Q: What are the two sequences?

A: The target is an OsmC family protein from Gammaproteobacteria: MPHKKIEVSTKMSEGWKVTAQVREHSLVIDQPSGGNEGANPLETFVFSLAGCISTIAKMVAREQKIELKGIEVDISADINTDGLIGKQSDDPVGFKSIDIKANIDAPLTDEEKQAFLDLVCHRCPIHENLLRPTVVTHSA

The starting binder is a nanobody: QVQLQESGGGLVQAGGSLRLSCAASGNTFSRLSMGWYRQAPGKEREFVAAISDRGYTLYADSVKGRFTISRDNAKNTVYLQMNSLKPEDTAVYYCASYNTGYWGQGTQVTVSS

The predicted pose of the binder on its target:
Amino acid sequence: MPHKKIEVSTKMSEGWKVTAQVREHSLVIDQPSGGNEGANPLETFVFSLAGCISTIAKMVAREQKIELKGIEVDISADINTDGLIGKQSDDPVGFKSIDIKANIDAPLTDEEKQAFLDLVCHRCPIHENLLRPTVVTHSA
Amino acid sequence: QVQLQESGGGLVQAGGSLRLSCAASGNTFSRLSMGWYRQAPGKEREFVAAISDRGYTLYADSVKGRFTISRDNAKNTVYLQMNSLKPEDTAVYYCASYNTGYWGQGTQVTVSS
């Protein structure tokens, strides 16, 4: 069965730096105003979205027999941080919007590139997860 | 939650035409990107055509110019107009959503020489 569990564990102590060991890979999240040893959590989130889009683009191109020479994904996300720091706000605590732009190097017209990107984004699990609620529980 | 049902397949002579339909259930059809795939006996399933939620289209090289994908959001339906059919177009044709991983049960298209 192609069911899969994705598991990540992190550690943080006195500073802002958050570390994880994911299989054989070390990951670091930090703050610009702290140690600045890694991207912050919001940046890391949008990085994972761009990475997923890039990975799915390669898979869809293979499925459709399109020669994908490369893809560059730029993500711009708007957030009002007042809510997360405990100030009153009419905005959500999370992102207000996310804009995705892709530079697709393939033998496709501009309209075909748009079709391709739409298909890729819709098959991307991280993108799909932004479009609907997911059951989330938390405990201590 | 999205269910897909293909129809319109059948037997046709080479050079003929068929129009496939894929009816979708659910309130979100206008937000779906849809595709047609086909599988001949003993072969891998292959991409035929796709139409995004915004109406942009993409075709496999082997059908470009002969097949046209379209959608009618009011009827929750995707169409595949197949013209100038060839024996190598013989396959079970499947409708699928890119957003949900749901596939229809397929409709047989047989093109005789």
């Amino acid at each position: 069965m192609p069911h899969k569990k994705i598991e990540v564990s992190t550690k943080m102590s006195e500073g802002w730096k958050v570390t994880a060991q994911v299989r054989e890979h070390s990951l670091v999240i930090d703050q610009p105003s702290g140690g600045n040893e890694g991207a912050n959590p919001l940046e890391t989130f949008v990085f994972s979205l761009a990475g997923c889009i890039s990975t799915i683009a390669k898979m869809v191109a293979r499925e459709q027999k399109i020669e994908l020479k490369g893809i560059e994904v730029d993500i711009s996300a708007d957030i009002n941080t007042d809510g997360l720091i405990g100030k009153q706000s009419d905005d959500p605590v999370g992102f207000k919007s996310i804009d995705i732009k892709a530079n697709i190097d393939a033998p496709l017209t501009d309209e075909e590139k748009q079709a391709f990107l739409d298909l890729v984004c819709h098959r991307c699990p991280i993108h799909e997860n932004l479009l609907r609620p997911t059951v989330v529980t938390h405990s201590a | 939650q999205v269910q897909l049902q293909e129809s319109g397949g059948g037997l046709v002579q080479a050079g003929g035409s068929l129009r496939l339909s894929c009816a979708a259930s659910g309130n979100t059809f206008s937000r779906l990107s849809m595709g047609w795939y086909r599988q001949a006996p003993g072969k891998e399933r292959e991409f035929v055509a796709a139409i995004s939620d915004r109406g942009y289209t993409l075709y496999a090289d082997s059908v470009k110019g002969r097949f046209t994908i379209s959608r009618d959001n009011a009827k929750n339906t995707v169409y595949l107009q197949m013209n100038s059919l060839k024996p190598e177009d013989t396959a079970v044709y499947y409708c699928a959503s890119y957003n949900t991983g749901y596939w229809g049960q397929g409709t047989q298209v047989t093109v005789s020489s």

Numbering runs sequentially along each chain, without an antibody scheme. All structures and binding outcomes here are computer predictions, not measurements.

Q: Where does the nanobody sit?

A: On a mostly helical site. Target Glu112, Gln114, Ala115, Asp118, Leu119, His122 and Arg123 face mainly the binding loops, CDR1 to CDR3, while target Glu63 and Gln64 meet the binder's framework residues Tyr37 and Phe47. The starting design is the current lead until a trial improves on it.

Q: Trial 1 is Arg54Trp/Thr57Phe/Tyr98Phe. What do those positions do?

A: In CDR2, Arg54 forms a salt bridge with target Asp118 and rests against Gln114, while Thr57 grazes target Glu112 and Ala115. In CDR3, Tyr98 hydrogen-bonds to target Gln64 and lies against Leu119 and Arg123. Predicted affinity is far lower, with no reliable pose. Losing the salt bridge or the tyrosine hydroxyl could be responsible.

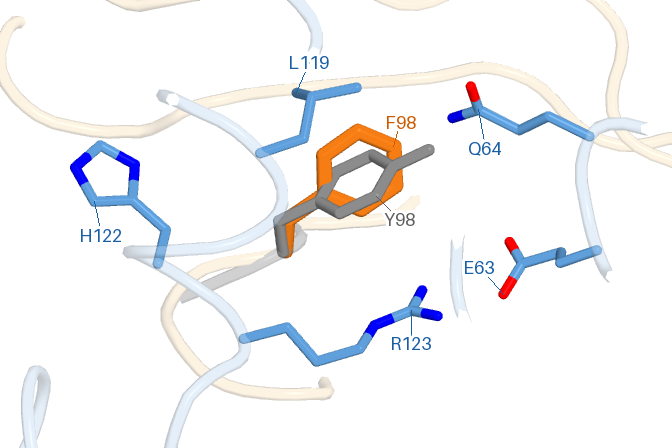
Tyr98Phe overlaid on the earlier pose, with the old side chain gray, the new one orange, and target residues including Gln64, Leu119 and Arg123 blue. The close-ups each come from a single predicted structure, whose polar contacts are dashed; the description keeps to bonds found in a majority of the models.

Q: What about trial 2, Arg31Ala/Ser33Leu/Thr57Ser?

A: In CDR1, Arg31 brushes target His122 and Ser33 hydrogen-bonds to it; Thr57 is peripheral. The variant has much lower predicted affinity and cannot be placed with confidence. Leucine may crowd the histidine, though its effect is not isolated.

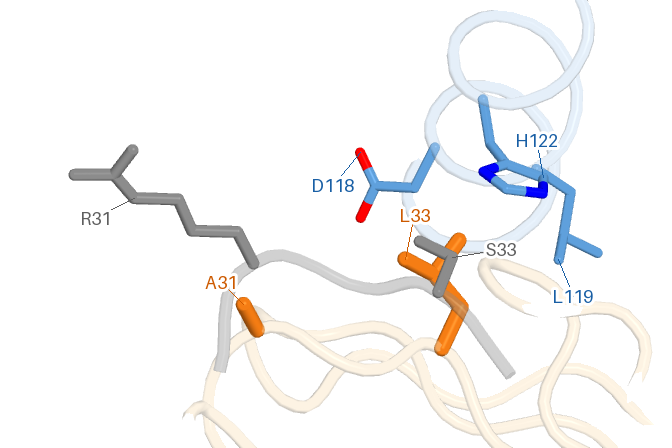
Ser33Leu and Arg31Ala beside target Asp118, Leu119 and His122.

Q: And trial 3, Ser33Phe/Tyr56Pro/Tyr98Ile?

A: Tyr56, in CDR2, leans on target Gln114 and Ala115, while Ser33 and Tyr98 bond to target His122 and Gln64. Predicted affinity falls sharply, and the pose is uncertain. All three loops lose a contacting side chain, so no single mutation can be blamed.

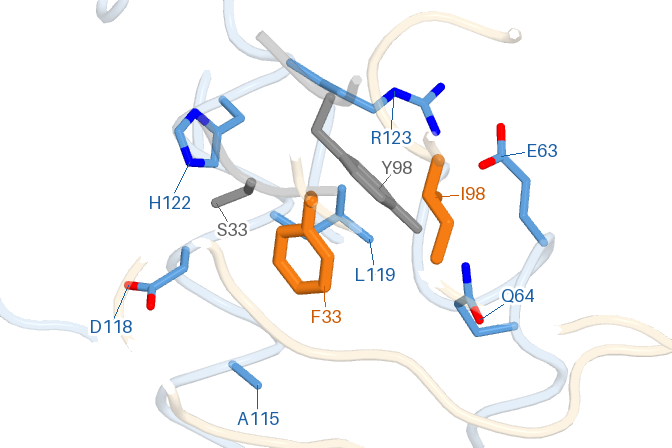
Ser33Phe and Tyr98Ile with target Gln64, Leu119, His122 and Arg123.

Q: Trial 4 is Ser33Tyr alone. What happens?

A: Ser33 sits against target His122, bonded to it. With tyrosine, predicted affinity is far lower and no dependable pose emerges. Both side chains carry a hydroxyl, so the likely problem is a ring too large for the space.

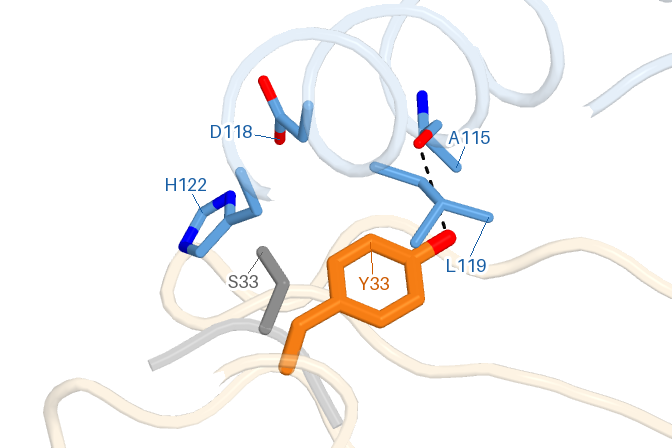
Ser33Tyr near target Ala115, Asp118, Leu119 and His122.

Q: How does trial 5, Tyr56Phe/Thr57Ser/Tyr98Ile, fare?

A: Tyr56 and, more lightly, Thr57 touch target Ala115; Tyr98 spans target Gln64, Leu119 and Arg123. Predicted affinity is much lower, without a settled pose. The CDR2 mutations are conservative, which casts suspicion on isoleucine, lacking both tyrosine's reach and its hydroxyl.

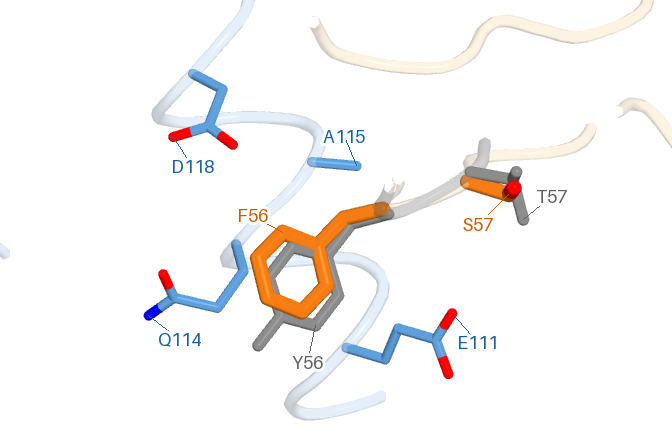
Tyr56Phe and Thr57Ser beside target Gln114, Ala115 and Asp118.

Q: What does trial 6, Ala50Ser/Ser52Tyr/Arg54Leu, change?

A: All three lie in CDR2. Ala50 touches target Leu119, while Ser52 and Arg54 hold target Asp118 by a hydrogen bond and a salt bridge. Predicted affinity drops steeply, leaving no trustworthy contacts. Replacing both of the aspartate's partners plausibly leaves its charge poorly satisfied.

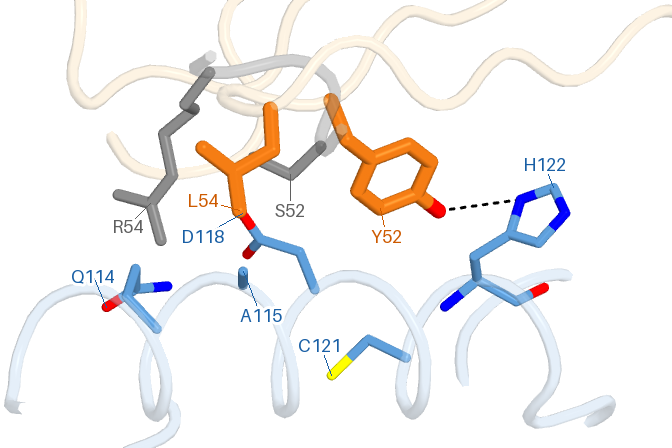
Ser52Tyr and Arg54Leu with target Gln114, Asp118 and His122.

Q: And Ser33Gly/Asp53Tyr/Tyr98Phe, in trial 7?

A: Ser33 and CDR2's Asp53 both contact target His122, with Asp53 also near the like charge of target Asp118. Tyr98 bonds to target Gln64. The result is far lower predicted affinity and an unresolved pose. Any relief of charge repulsion appears outweighed, but the three effects cannot be separated here.

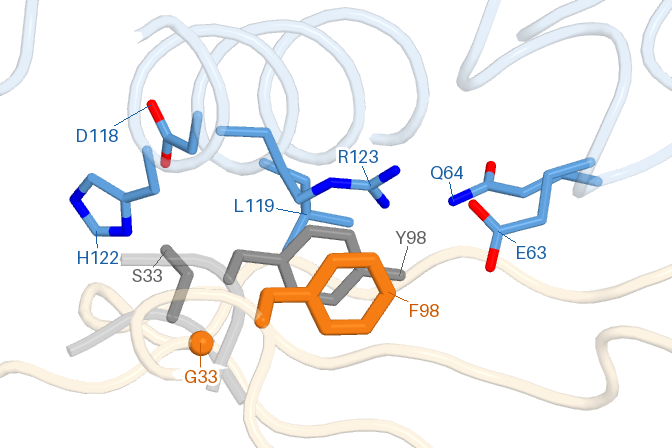
Tyr98Phe and Ser33Gly near target Gln64, Leu119 and His122.

Q: What comes of trial 8, Ser52Ile/Asp53Glu/Tyr56Gly?

A: Ser52 bonds to target Asp118, Asp53 meets target His122, and Tyr56 covers target Gln114 and Ala115. Predicted affinity is much lower, and the placement is unreliable. Isoleucine cannot supply serine's hydrogen bond and glycine offers no side chain for packing; either could matter.

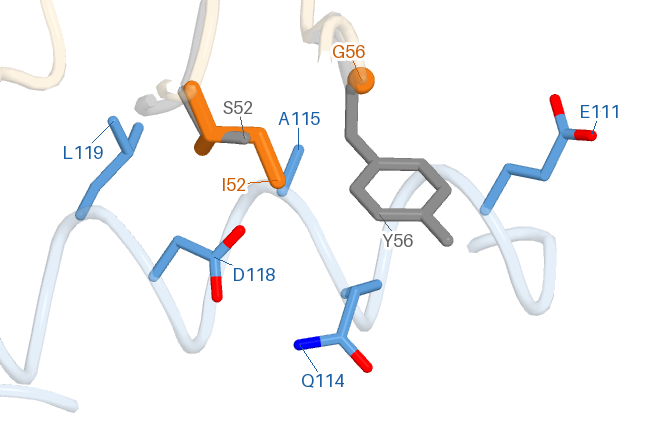
Ser52Ile and Tyr56Gly overlaid on the earlier pose, with target Gln114, Ala115 and Asp118.

Q: Trial 9 is Ser52Asn/Tyr56Leu/Leu58Pro. How does it compare?

A: These CDR2 residues line a target helix, Ser52 at Asp118, Tyr56 at Gln114 and Ala115, and Leu58 at Glu112. Predicted affinity ends up far lower, with no convincing pose. Proline might distort the backbone, and asparagine might not fit where serine does.

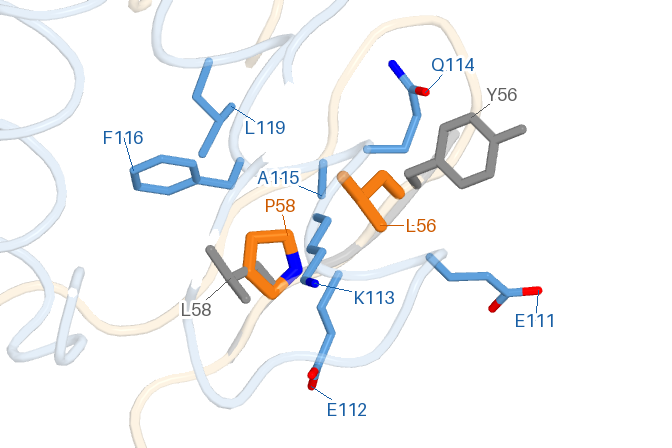
Leu58Pro and Tyr56Leu overlaid on the earlier pose, with target Glu112, Gln114 and Ala115.

Q: What about trial 10, Tyr56Leu/Tyr98Ile/Thr100Lys?

A: Tyr56 rests on target Gln114 and Ala115, and Tyr98 on target Leu119 and Arg123. Thr100, in CDR3, has no stable contact. There is a large fall in predicted affinity, and no clear pose. Aliphatic side chains may be poor substitutes for the two rings.

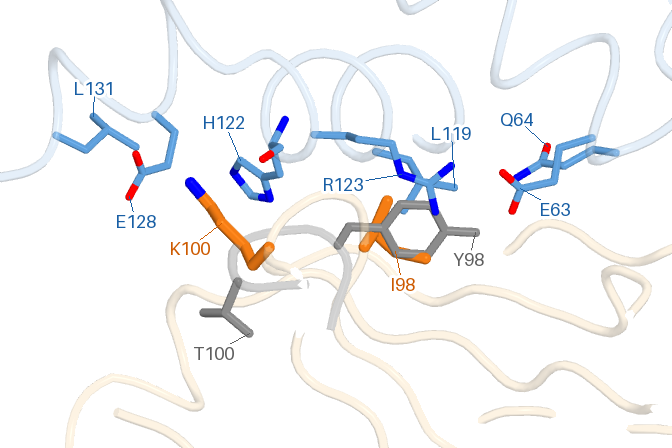
Tyr98Ile and Thr100Lys overlaid on the earlier pose, with target Gln64, Arg123 and Glu128.

Q: And trial 11, Thr28Asp/Arg54Lys/Tyr56Arg?

A: Thr28, in CDR1, makes no lasting contact, Arg54 pairs with target Asp118, and Tyr56 lies on target Gln114 and Ala115. Predicted affinity is far higher, and this becomes the current lead. Arg56 keeps the tyrosine's packing partners and takes over the salt bridge to target Asp118, which Lys54 now only grazes. Asp28 stays unengaged. Arginine's long stem and charged tip probably let position 56 do both jobs, though the gain belongs to the three mutations together.

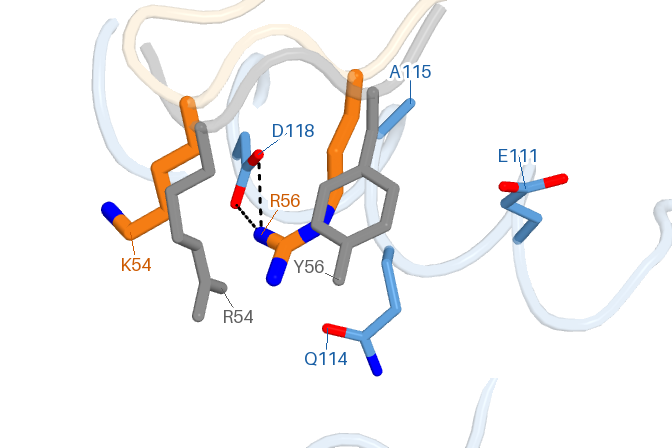
Tyr56Arg and Arg54Lys beside target Gln114, Ala115 and Asp118.

Q: Trial 12 adds Arg31Lys/Asp53Ser/Tyr98Leu to that design. What follows?

A: Arg31 skims target His122, Asp53 presses against it, and Tyr98 bonds to target Gln64. Against the current lead, predicted affinity is much lower, and the pose is in doubt. Losing the aspartate or the tyrosine seems likelier to matter than exchanging one positive residue for another.

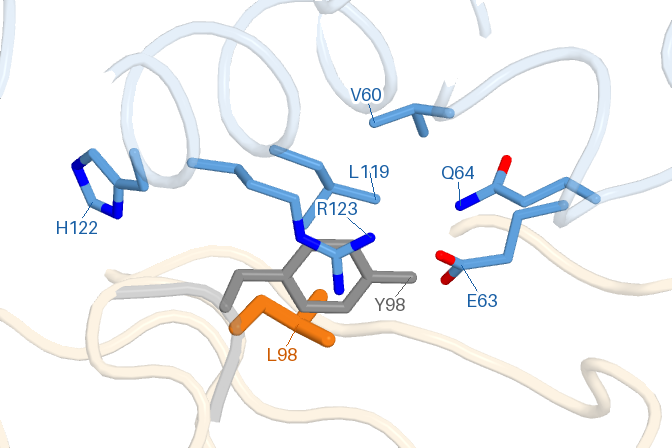
Tyr98Leu overlaid on the earlier pose, with target Gln64, Leu119 and Arg123.

Q: How about trial 13, Arg31Asn/Ser33His/Tyr98Ile?

A: Arg31 and Ser33 adjoin target His122, and Tyr98 reaches target Gln64, Leu119 and Arg123. Predicted affinity is far lower, with no firm placement. Bulk at 33 and loss of the ring at 98 are both plausible causes.

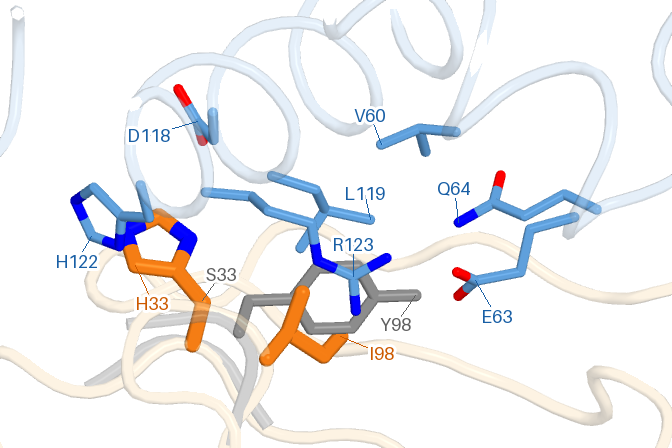
Tyr98Ile and Ser33His overlaid on the earlier pose, with target Gln64, Leu119 and His122.

Q: Trial 14 is Ser52Thr. What does one methyl group do?

A: Ser52 touches target Asp118 and hydrogen-bonds to it. Predicted affinity is lower, so serine stays. Thr52 fits against target Ala115, Asp118 and Leu119, but the hydrogen bond is gone. The methyl may turn the hydroxyl away, and the added packing apparently fails to compensate.

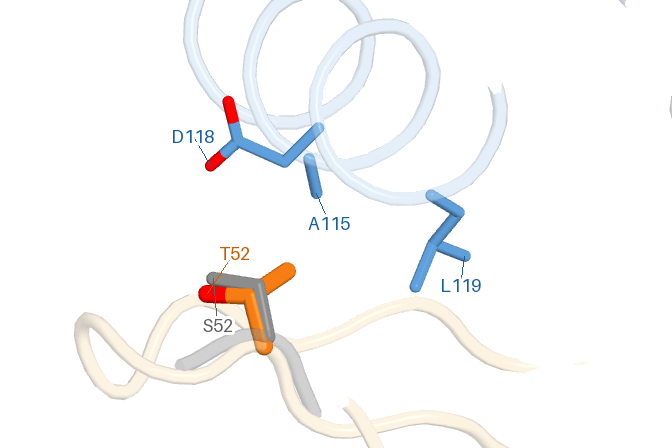
Ser52Thr with target Ala115, Asp118 and Leu119.

Q: And trial 15, Ser33Gly alone?

A: Ser33 still hydrogen-bonds to target His122. With glycine, predicted affinity is higher, and the mutation joins the current lead. Gly33 hardly meets the histidine, but binder Asp53 gains hydrogen bonds to it, including one through backbone, and binder Leu58 now reaches target Leu119. Removing the side chain seems to let CDR2 settle closer. Glycine also appears in trial 7, so that loss probably reflects the accompanying mutations or the earlier background.

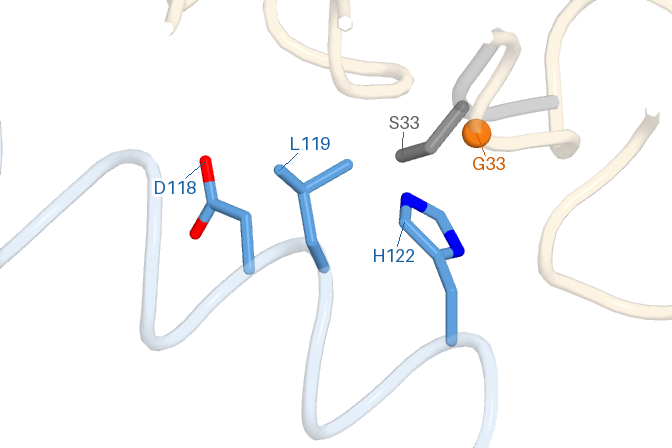
Ser33Gly beside target Asp118, Leu119 and His122.

Q: What happens in trial 16, Asp53Tyr/Arg56His/Tyr98Thr?

A: Asp53 now bonds to target His122, Arg56 pairs with target Asp118, and Tyr98 bonds to target Gln64. Predicted affinity is much lower than the current lead's, and no credible pose remains. All three polar links are probably disturbed; histidine, for instance, is shorter than arginine and mostly neutral.

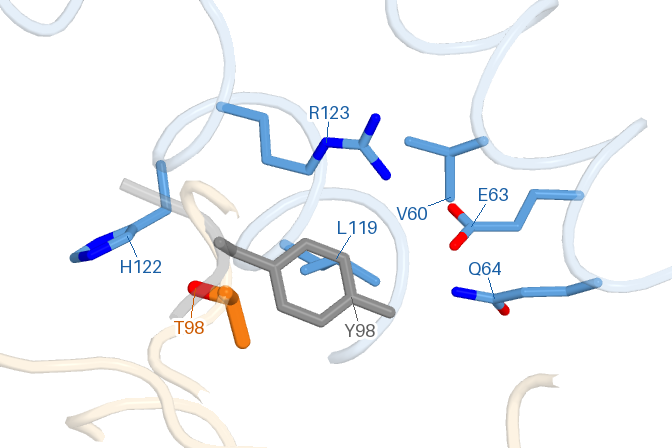
Tyr98Thr near target Gln64, Leu119 and Arg123.

Q: And trial 17, Ser52Gln?

A: Ser52 retains its hydrogen bond to target Asp118 in the current lead. Glutamine gives far lower predicted affinity and no reliable pose. Its amide can also hydrogen-bond, so excess length is the likely difficulty.

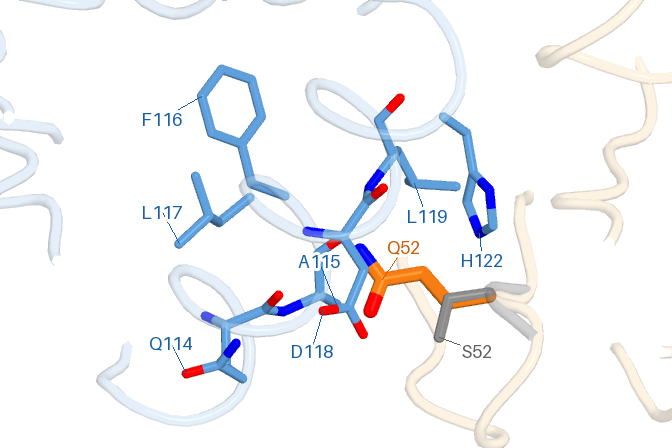
Ser52Gln overlaid on the earlier pose, with target Ala115, Asp118 and Leu119.

Q: Which design comes out best overall?

A: The one carrying Thr28Asp/Ser33Gly/Arg54Lys/Tyr56Arg: QVQLQESGGGLVQAGGSLRLSCAASGNDFSRLGMGWYRQAPGKEREFVAAISDKGRTLYADSVKGRFTISRDNAKNTVYLQMNSLKPEDTAVYYCASYNTGYWGQGTQVTVSS

Its predicted affinity is far higher than the starting design's, and its interface is modelled with confidence.

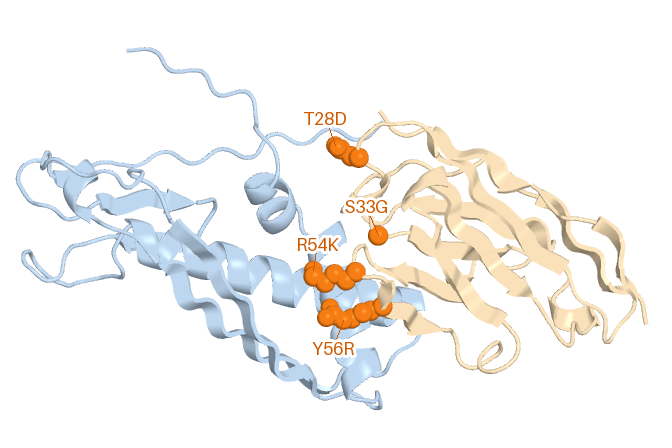
The whole final complex, with the target pale blue, the binder pale orange, and side chains that differ from the start as orange spheres.

Q: What does this target want from a binder?

A: The predictions favor a small hydrogen-bond donor and a positive charge at target Asp118, supplied by binder Ser52 and Arg56. At target His122, they favor glycine at binder position 33, with hydrogen bonds from binder Asp53 and Asn99. Binder Ala50, Leu58 and Tyr98 give target Leu119 nonpolar cover, and the tyrosine also bonds to target Gln64. Around these, binder Tyr37 and Phe47 meet target Glu63 and Gln64, while binder Arg31 and Lys64 form salt bridges with target Glu128 and Glu112, respectively.

The clearest things to avoid are bulk at 33 and enlarging Ser52, since single mutations of each kind lower predicted affinity. Keeping Asp53 and Tyr98 also looks prudent: every variant replacing either fares far worse, although neither is ever changed alone.